Recognition of a Ruminococcus exonuclease by a nanobody

The starting design was a 124-residue nanobody that sat against helices and loops of an exonuclease from Ruminococcus, chiefly through its CDR1 and CDR3 loops.

Target sequence, possibly a single domain of the enzyme: MHMQGNKIVLDLEFTPIRDPDLQAVARSEILEIGAVKLNEQNAVLEEFQTYVKPQYSRVLPRVTVLTGITEETVATAPSYAEAMANFTDWIGSDCRSRFYTWSNSDQNVILNEADLKEQSLHDMFYTHWVDLQRLHQRMYGFTRQMNLTNALGSMQIYFEGTEHGALADARNTAKILKRLSNLQDVRERIQQSHITYNDSQSHGFTMGLVFKKK

Starting nanobody: EVQLVESGGGVVQPGRSLRLSCAASGFPIIFYSMHWVRQAPGKGLEWIGNINVNGDTEYNPSLKSLVTISRDDSTNTLYLQMNSLRAEDTAIYYCARQPRGATSPNPLAVLRSWGKGTLVTVSS

The predicted pose of the binder on its target:
């Protein structure tokens, strides 16, 4: 049973770890955290952004091309420990928050870097996160998952900001969360109405209700 | 920050049983495979066994009938029960955490967070 709390939609940018011994524990180091905090009605309450200075890795040229993040960008950024502490303080530890990402990998990116650095994290990061990319695939019945840009296009949602910035991607992911929440609510109301009518005149079915699985 | 603190060691007589504890802080132990390892004087490290995230245990075949690993989520504590102790069980006993993504045919190769150990001496 989950209690109500804020929704945290986040995105990460990261650079590969090249040392094979370290790769046994973590494959990347975070360079940027971007997040949007939503209330129960999906209204934006706050936004968060930080760069993160990697300890073991350089910012690879292909990461710079993709994200715009350079060695200079992260040279004076907080460490992983400092960035995660700041992020935790921003989330707030006195209420339960649920995490949403566009892929199923971002939780592992955070936790594996913590393991590598023997960094303690708040228990909130060990909770069950929601993979919006998979939820989108399931709700529309697609055979393949889409990247964020293509998913937004398929929903006729305009991408705002610069692609591959962590906060911009988090904001656009939050637009998808809002759309999927509204669509799911409409489907549930239609199914409930059909079930009530069918129960009084004939046996209907409730197959087709969408529910979260973790 | 991440800490593992072993306790329960000491001097025991042969044939007795002993339960060791490992108090973990900075992470929830149920999200990791947790291991016990020992080192007898002048010897290398000997893997004792583990308990994985599903609660399943695996033991060094040479020790399987003598030891039991368990954990308590409410206290974030790992346990090693040892029975029928002999002089050759004299060792420093360590608990260790396996990083979530790490795999190896040799579990000792992937352990990265270790306690300081607790000494068990089996003598009459």

In CDR1, Pro28, Phe31 and Tyr32 gathered around target Tyr126, and Tyr32 hydrogen-bonded to both that residue and target Asp115. In CDR3, Arg97 formed a salt bridge with the same aspartate, Arg100 reached target Asn108 and Leu111, and Pro99 and Arg112 rested on target Val25. Binder Ser113 and Val2 met target Glu118, while binder Glu1 hydrogen-bonded to target Ser120.

All structures and binding outcomes described here were computed, not measured. Residues are numbered sequentially along each chain, not by an antibody scheme.

Step 1. The arginine 100 to leucine variant was compared with the starting design, and its predicted binding was far worse. Arg100 had hydrogen-bonded to target Asn108, lain against Leu111 and made a backbone hydrogen bond to Asp115. Leucine offered hydrocarbon without a polar tip, and the nanobody could no longer be placed reliably.

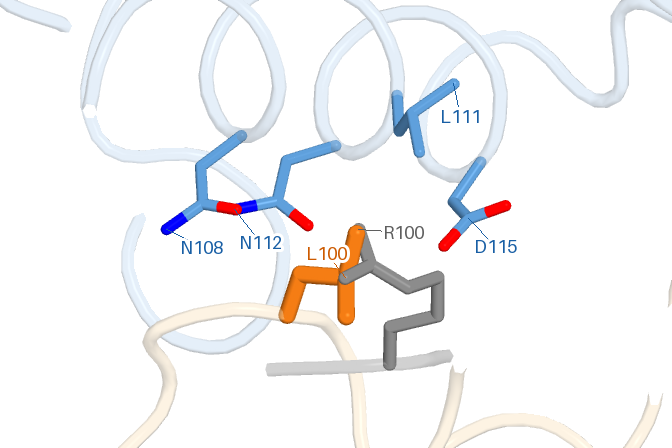
Binder arginine 100 (gray) to leucine (orange), with target Asn108, Leu111, Asn112 and Asp115 in blue. Throughout, dashed lines are the polar contacts of just the one model drawn; the text goes by what most predictions agree on, which may be fewer bonds.

Step 2. Once proline 28 to glutamate and proline 99 to serine were introduced, the nanobody was predicted to bind far more weakly. The proline rings had rested on target Tyr126 and Val25, respectively. With polar residues in their place no dependable binding mode emerged, though neither replacement could be blamed individually.

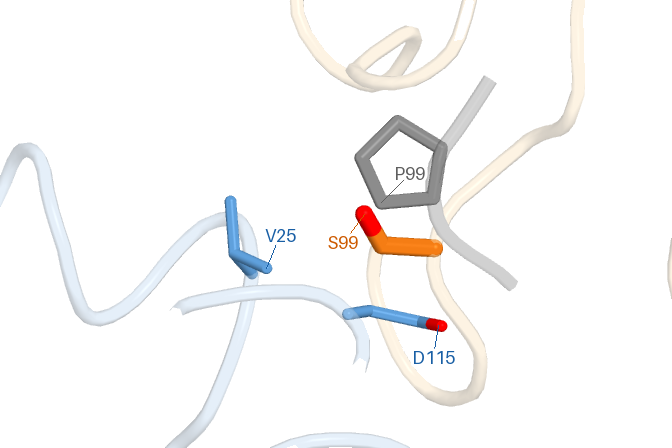
Binder proline 99 to serine, with target Val25 and Asp115.

Step 3. The arginine 100 to isoleucine variant fell far short of the starting design in modelled binding. Its position on the target was uncertain. Isoleucine, like leucine, might have suited target Leu111, but its side chain could not hydrogen-bond to Asn108.

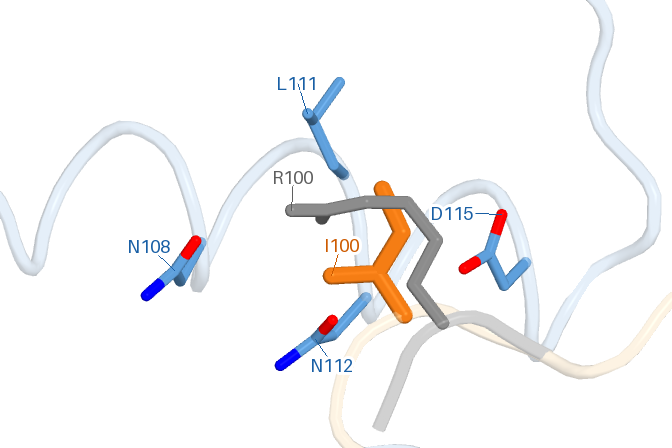
Binder arginine 100 to isoleucine, with target Asn108, Leu111, Asn112 and Asp115.

Step 4. The threonine 103 to serine variant was assessed against the starting design, and its computed binding was better. This CDR3 threonine had made no steady contact, whereas serine grazed target Ala24. Elsewhere, binder Gly26 gained a backbone hydrogen bond to target Ser120. Removing a methyl group may have let the loop settle more comfortably. The variant became the current lead.

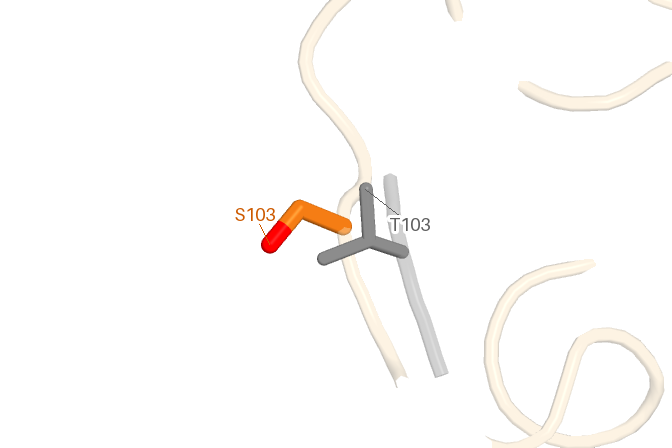
Binder threonine 103 to serine, with no target residue near enough to be drawn.

Step 5. With arginine 100 changed to serine, expected binding became far weaker than that of the current lead. No credible complex was obtained. Serine was polar but probably too short to lie along target Leu111 and reach Asn108, suggesting that the site needed length and polarity together.

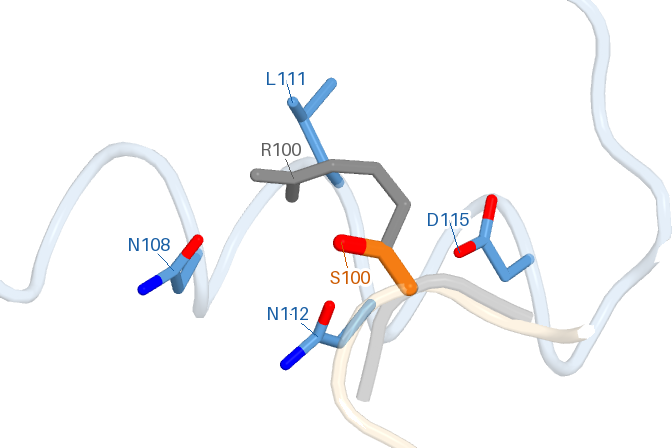
Binder arginine 100 to serine, laid onto the earlier pose, with target Asn108, Leu111, Asn112 and Asp115.

Step 6. The phenylalanine 31 to asparagine variant greatly underperformed the current lead in predicted binding. In the lead, this CDR1 ring covered target Tyr126 and Thr127. A small polar amide presumably could not replace so broad a nonpolar surface, and the binding mode became uncertain.

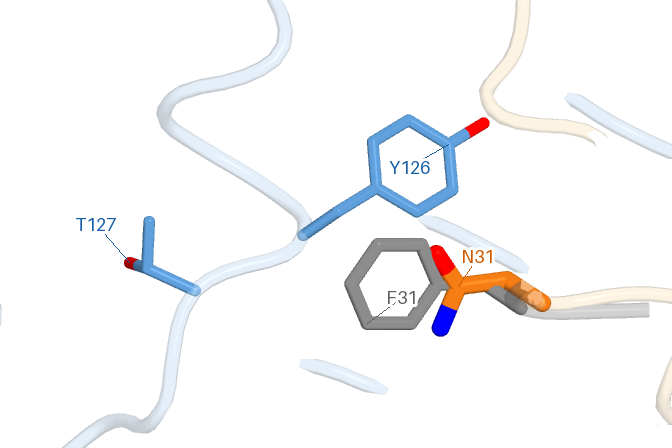
Binder phenylalanine 31 to asparagine, with target Tyr126 and Thr127.

Step 7. A variant combining phenylalanine 27 to tryptophan with tyrosine 32 to valine was set against the current lead, and its modelled binding was far worse. It could not be positioned with confidence. Binder Phe27 had only brushed target Tyr126, whereas Tyr32 had pressed against and hydrogen-bonded to Asp115 and Tyr126. Losing Tyr32 was the likelier cause, but this step did not separate the two.

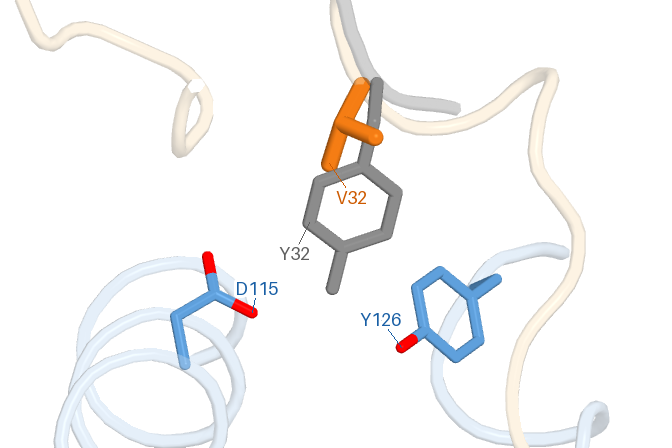
Binder tyrosine 32 to valine, laid onto the earlier pose, with target Asp115 and Tyr126.

Step 8. Once proline 99 to valine and arginine 112 to asparagine were introduced, computed binding became far weaker. Binder Val99 kept the proline's contact with target Val25 but not with Asp115. The new asparagine merely skimmed target Ala24, Val25 and Asp115, where arginine had leaned on Val25. The nanobody shifted, and its Arg100 gained contacts with target Asn108 and Asn112. These apparently did not offset the loss of binder Val2's contact with Glu118 and of the hydrogen bonds from binder Gly26 to Ser120 and binder Tyr32 to Asp115.

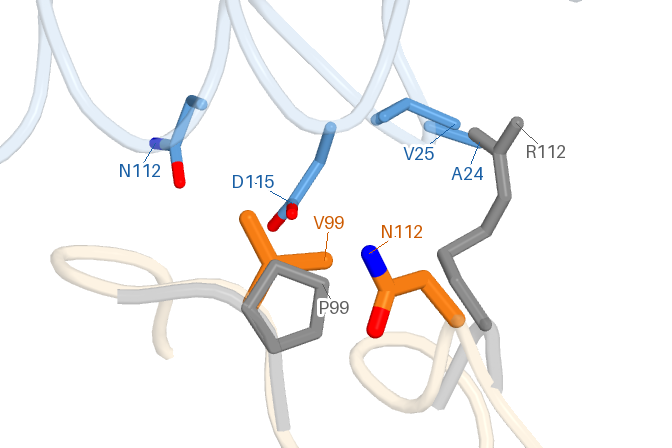
Binder proline 99 to valine and arginine 112 to asparagine, the old binder laid onto the new pose, with target Ala24, Val25, Asn112 and Asp115.

Step 9. The variant carrying proline 99 to histidine and arginine 100 to glycine trailed far behind the current lead in expected binding. The original pair had engaged target Val25, Asn108, Leu111 and Asp115, and the new pair gave no trustworthy arrangement. Together, the replacements may have loosened CDR3 as well as removing contacts.

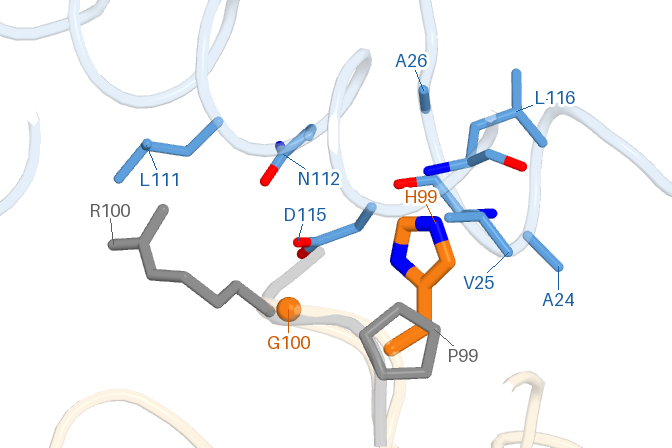
Binder proline 99 to histidine and arginine 100 to glycine, laid onto the earlier pose, with target Ala24, Val25, Ala26, Leu111, Asn112, Asp115 and Leu116.

Step 10. The serine 113 to tryptophan variant was compared with the current lead, and its predicted binding was far worse. Serine's hydrogen bond to target Glu118 gave way to a ring lying against that residue. The nanobody moved, probably to accommodate the bulk. Its Val2 and Pro99 lost their respective contacts with target Glu118 and Asp115, and its Gly26 lost the hydrogen bond to Ser120.

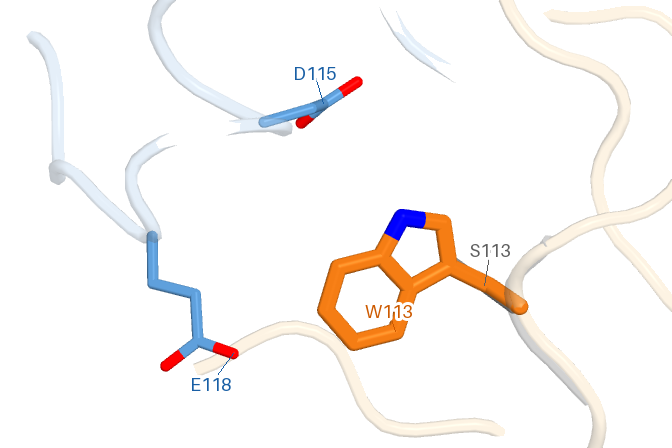
Binder serine 113 to tryptophan, the old binder laid onto the new pose, with target Asp115 and Glu118.

Step 11. After tyrosine 32 was changed to arginine, the nanobody was modelled as a far weaker binder. A positive charge might have complemented target Asp115, yet no reliable placement was found. Binder Arg97 already paired with that aspartate in the lead, and arginine probably could not reproduce the phenol's fit against target Tyr126.

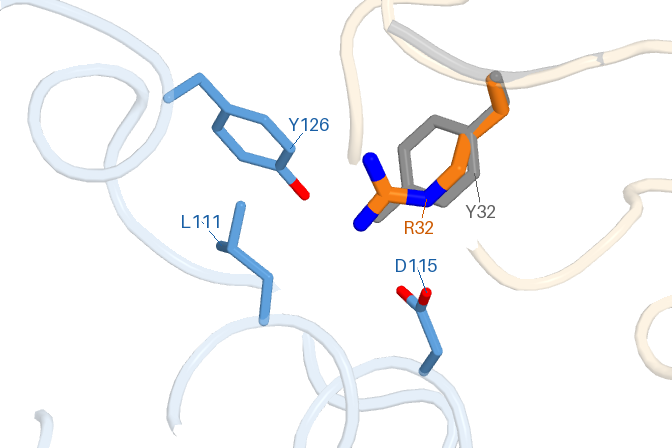
Binder tyrosine 32 to arginine, laid onto the earlier pose, with target Leu111, Asp115 and Tyr126.

Step 12. The proline 28 to valine variant greatly underperformed the current lead in computed binding. Proline had lain against target Tyr126, and without it the complex was ill defined, as in step 2. Since valine was also small and nonpolar, the ring's shape or its restraint of the CDR1 backbone seemed to matter.

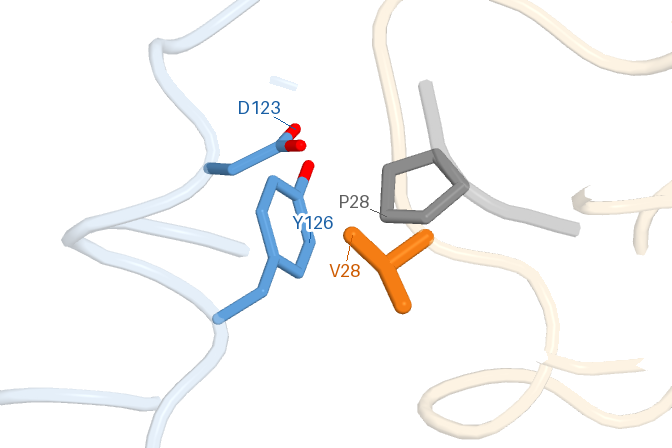
Binder proline 28 to valine, with target Asp123 and Tyr126.

Step 13. The phenylalanine 31 to arginine variant was weighed against the current lead, and its expected binding was worse. Arginine still lay on target Tyr126 and hydrogen-bonded to its backbone, but left Thr127. Binder Glu1 took over from Gly26 in making a backbone hydrogen bond to target Ser120, and binder Pro99 parted from Asp115. Arginine's long stem appeared to substitute only partly for the ring.

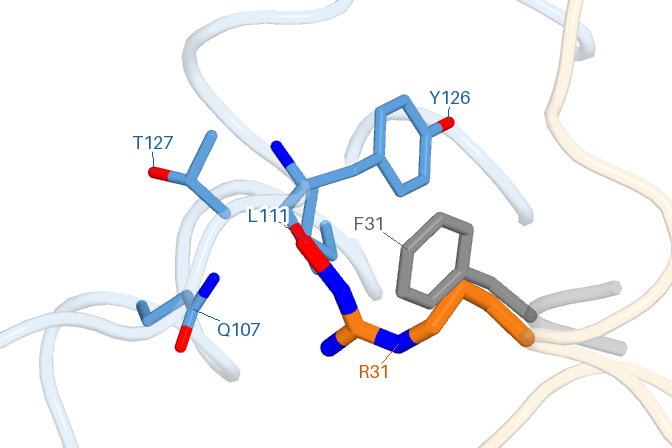
Binder phenylalanine 31 to arginine, with target Gln107, Leu111, Tyr126 and Thr127.

Step 14. Once isoleucine 30 to arginine and valine 110 to alanine were introduced, the nanobody was predicted to bind more tightly. Neither position, in CDR1 and CDR3 respectively, touched the target steadily before or after, so the contacts did not explain the gain. Both replacements joined Ser103 in the current lead, their separate contributions unknown.

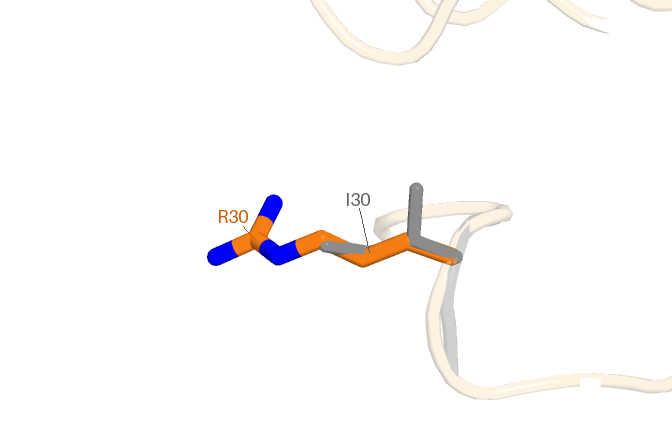
Binder isoleucine 30 to arginine, with no target residue near enough to be drawn.

Step 15. The tyrosine 32 to serine variant fell far below the current lead in modelled binding. No convincing binding mode remained. Serine preserved a hydroxyl but lacked the ring that had carried it out to target Asp115 and Tyr126, so it probably sacrificed both packing and hydrogen bonds.

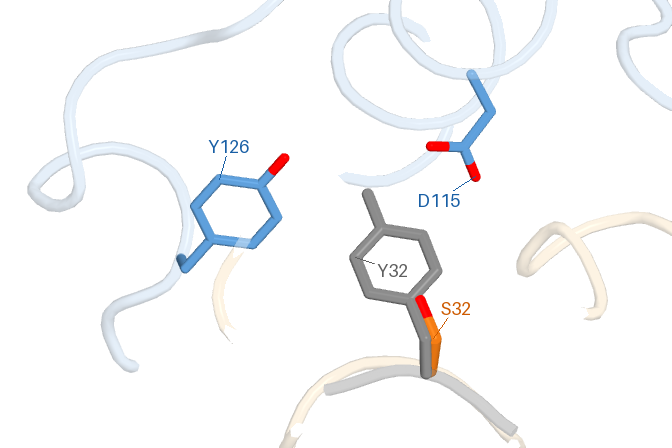
Binder tyrosine 32 to serine, with target Asp115 and Tyr126.

Step 16. The phenylalanine 31 to valine variant was assessed against the current lead, and its computed binding was worse. Valine stayed against target Tyr126 but did not extend to Thr127. Like arginine, it cost less than asparagine had, perhaps because both offered Tyr126 more hydrocarbon surface.

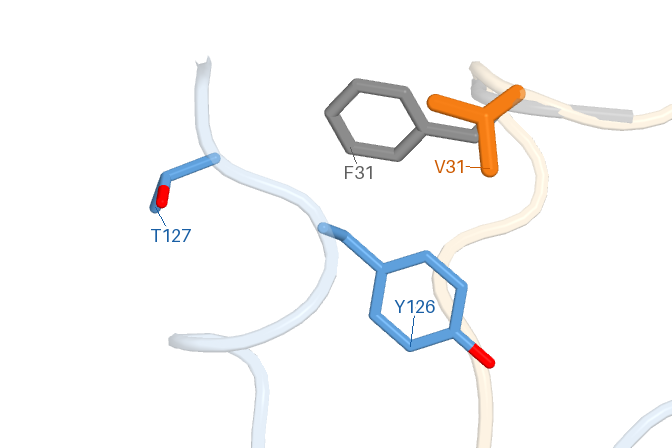
Binder phenylalanine 31 to valine, with target Tyr126 and Thr127.

Step 17. With glycine 101 changed to leucine, the nanobody was expected to bind more tightly. This CDR3 glycine had made only glancing contact with target Ala24, Val25 and Asn112, whereas leucine settled against target Val25 and Arg27. The added nonpolar contact apparently outweighed the loss of hydrogen bonds from binder Gly26 to target Ser120 and from binder Arg112 to the backbone of target Asp21. Leu101 was carried into the current lead.

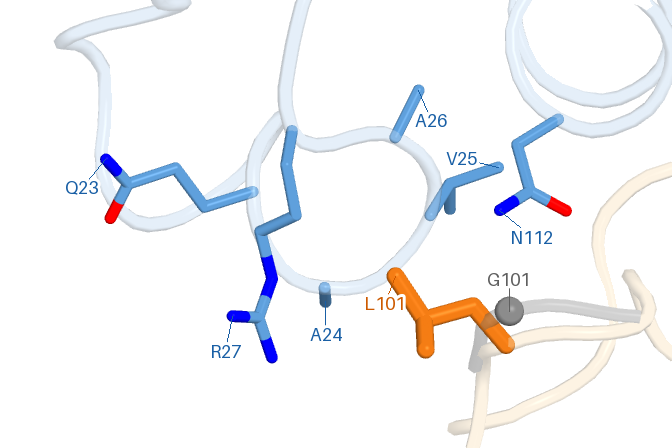
Binder glycine 101 to leucine, with target Gln23, Ala24, Val25, Ala26, Arg27 and Asn112.

Step 18. The tyrosine 32 to methionine variant underperformed the current lead by a wide margin in predicted binding. Methionine scarcely reached target Asp115, made none of tyrosine's hydrogen bonds and lost touch with Tyr126. Although binder Leu101 gained a contact with target Asn112, a flexible nonpolar chain seemed a poor substitute for the phenol.

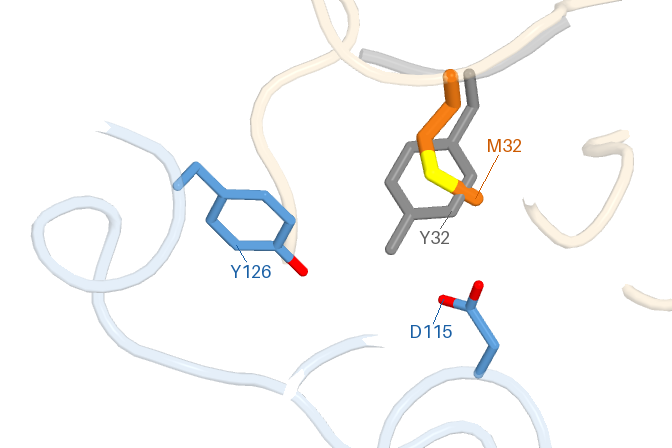
Binder tyrosine 32 to methionine, with target Asp115 and Tyr126.

The best design was the lead from step 17, which carried isoleucine 30 to arginine, glycine 101 to leucine, threonine 103 to serine and valine 110 to alanine. Its predicted binding was far better than that of the starting design. Its confidently modelled interface included a hydrogen bond from binder Arg100 to target Asn112 and another between the backbones of binder Ala102 and target Ala24.

Final nanobody: EVQLVESGGGVVQPGRSLRLSCAASGFPIRFYSMHWVRQAPGKGLEWIGNINVNGDTEYNPSLKSLVTISRDDSTNTLYLQMNSLRAEDTAIYYCARQPRLASSPNPLAALRSWGKGTLVTVSS

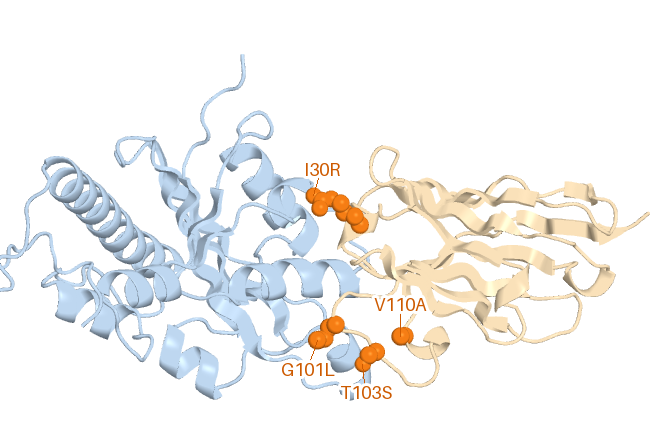
The final complex, with the target in pale blue, the binder in pale orange and the side chains that differ from the start as orange spheres.

For this target, the predictions favored a binder organized around the exonuclease's Tyr126 and Asp115. In CDR1, that meant proline at 28, a broad aromatic ring at 31 and tyrosine at 32, whose ring and hydroxyl served both target residues. In CDR3, they favored a long hydrogen-bond donor, arginine, at 100 and a small hydroxyl at 113 for target Glu118. Binder Arg97 kept its salt bridge to Asp115 but was never varied. Binder Pro99 and Arg112 covered target Val25 but were changed only in pairs of replacements, leaving their individual importance uncertain.

The predictions disfavored shortening binder Arg100, removing the rings at 28, 31 or 32, and placing a bulky ring at 113. They rewarded changes where the binder had made little or no contact: a nonpolar leucine at 101 against target Val25 and Arg27, the smaller serine at 103 and, for reasons the contacts did not reveal, arginine at 30 together with alanine at 110.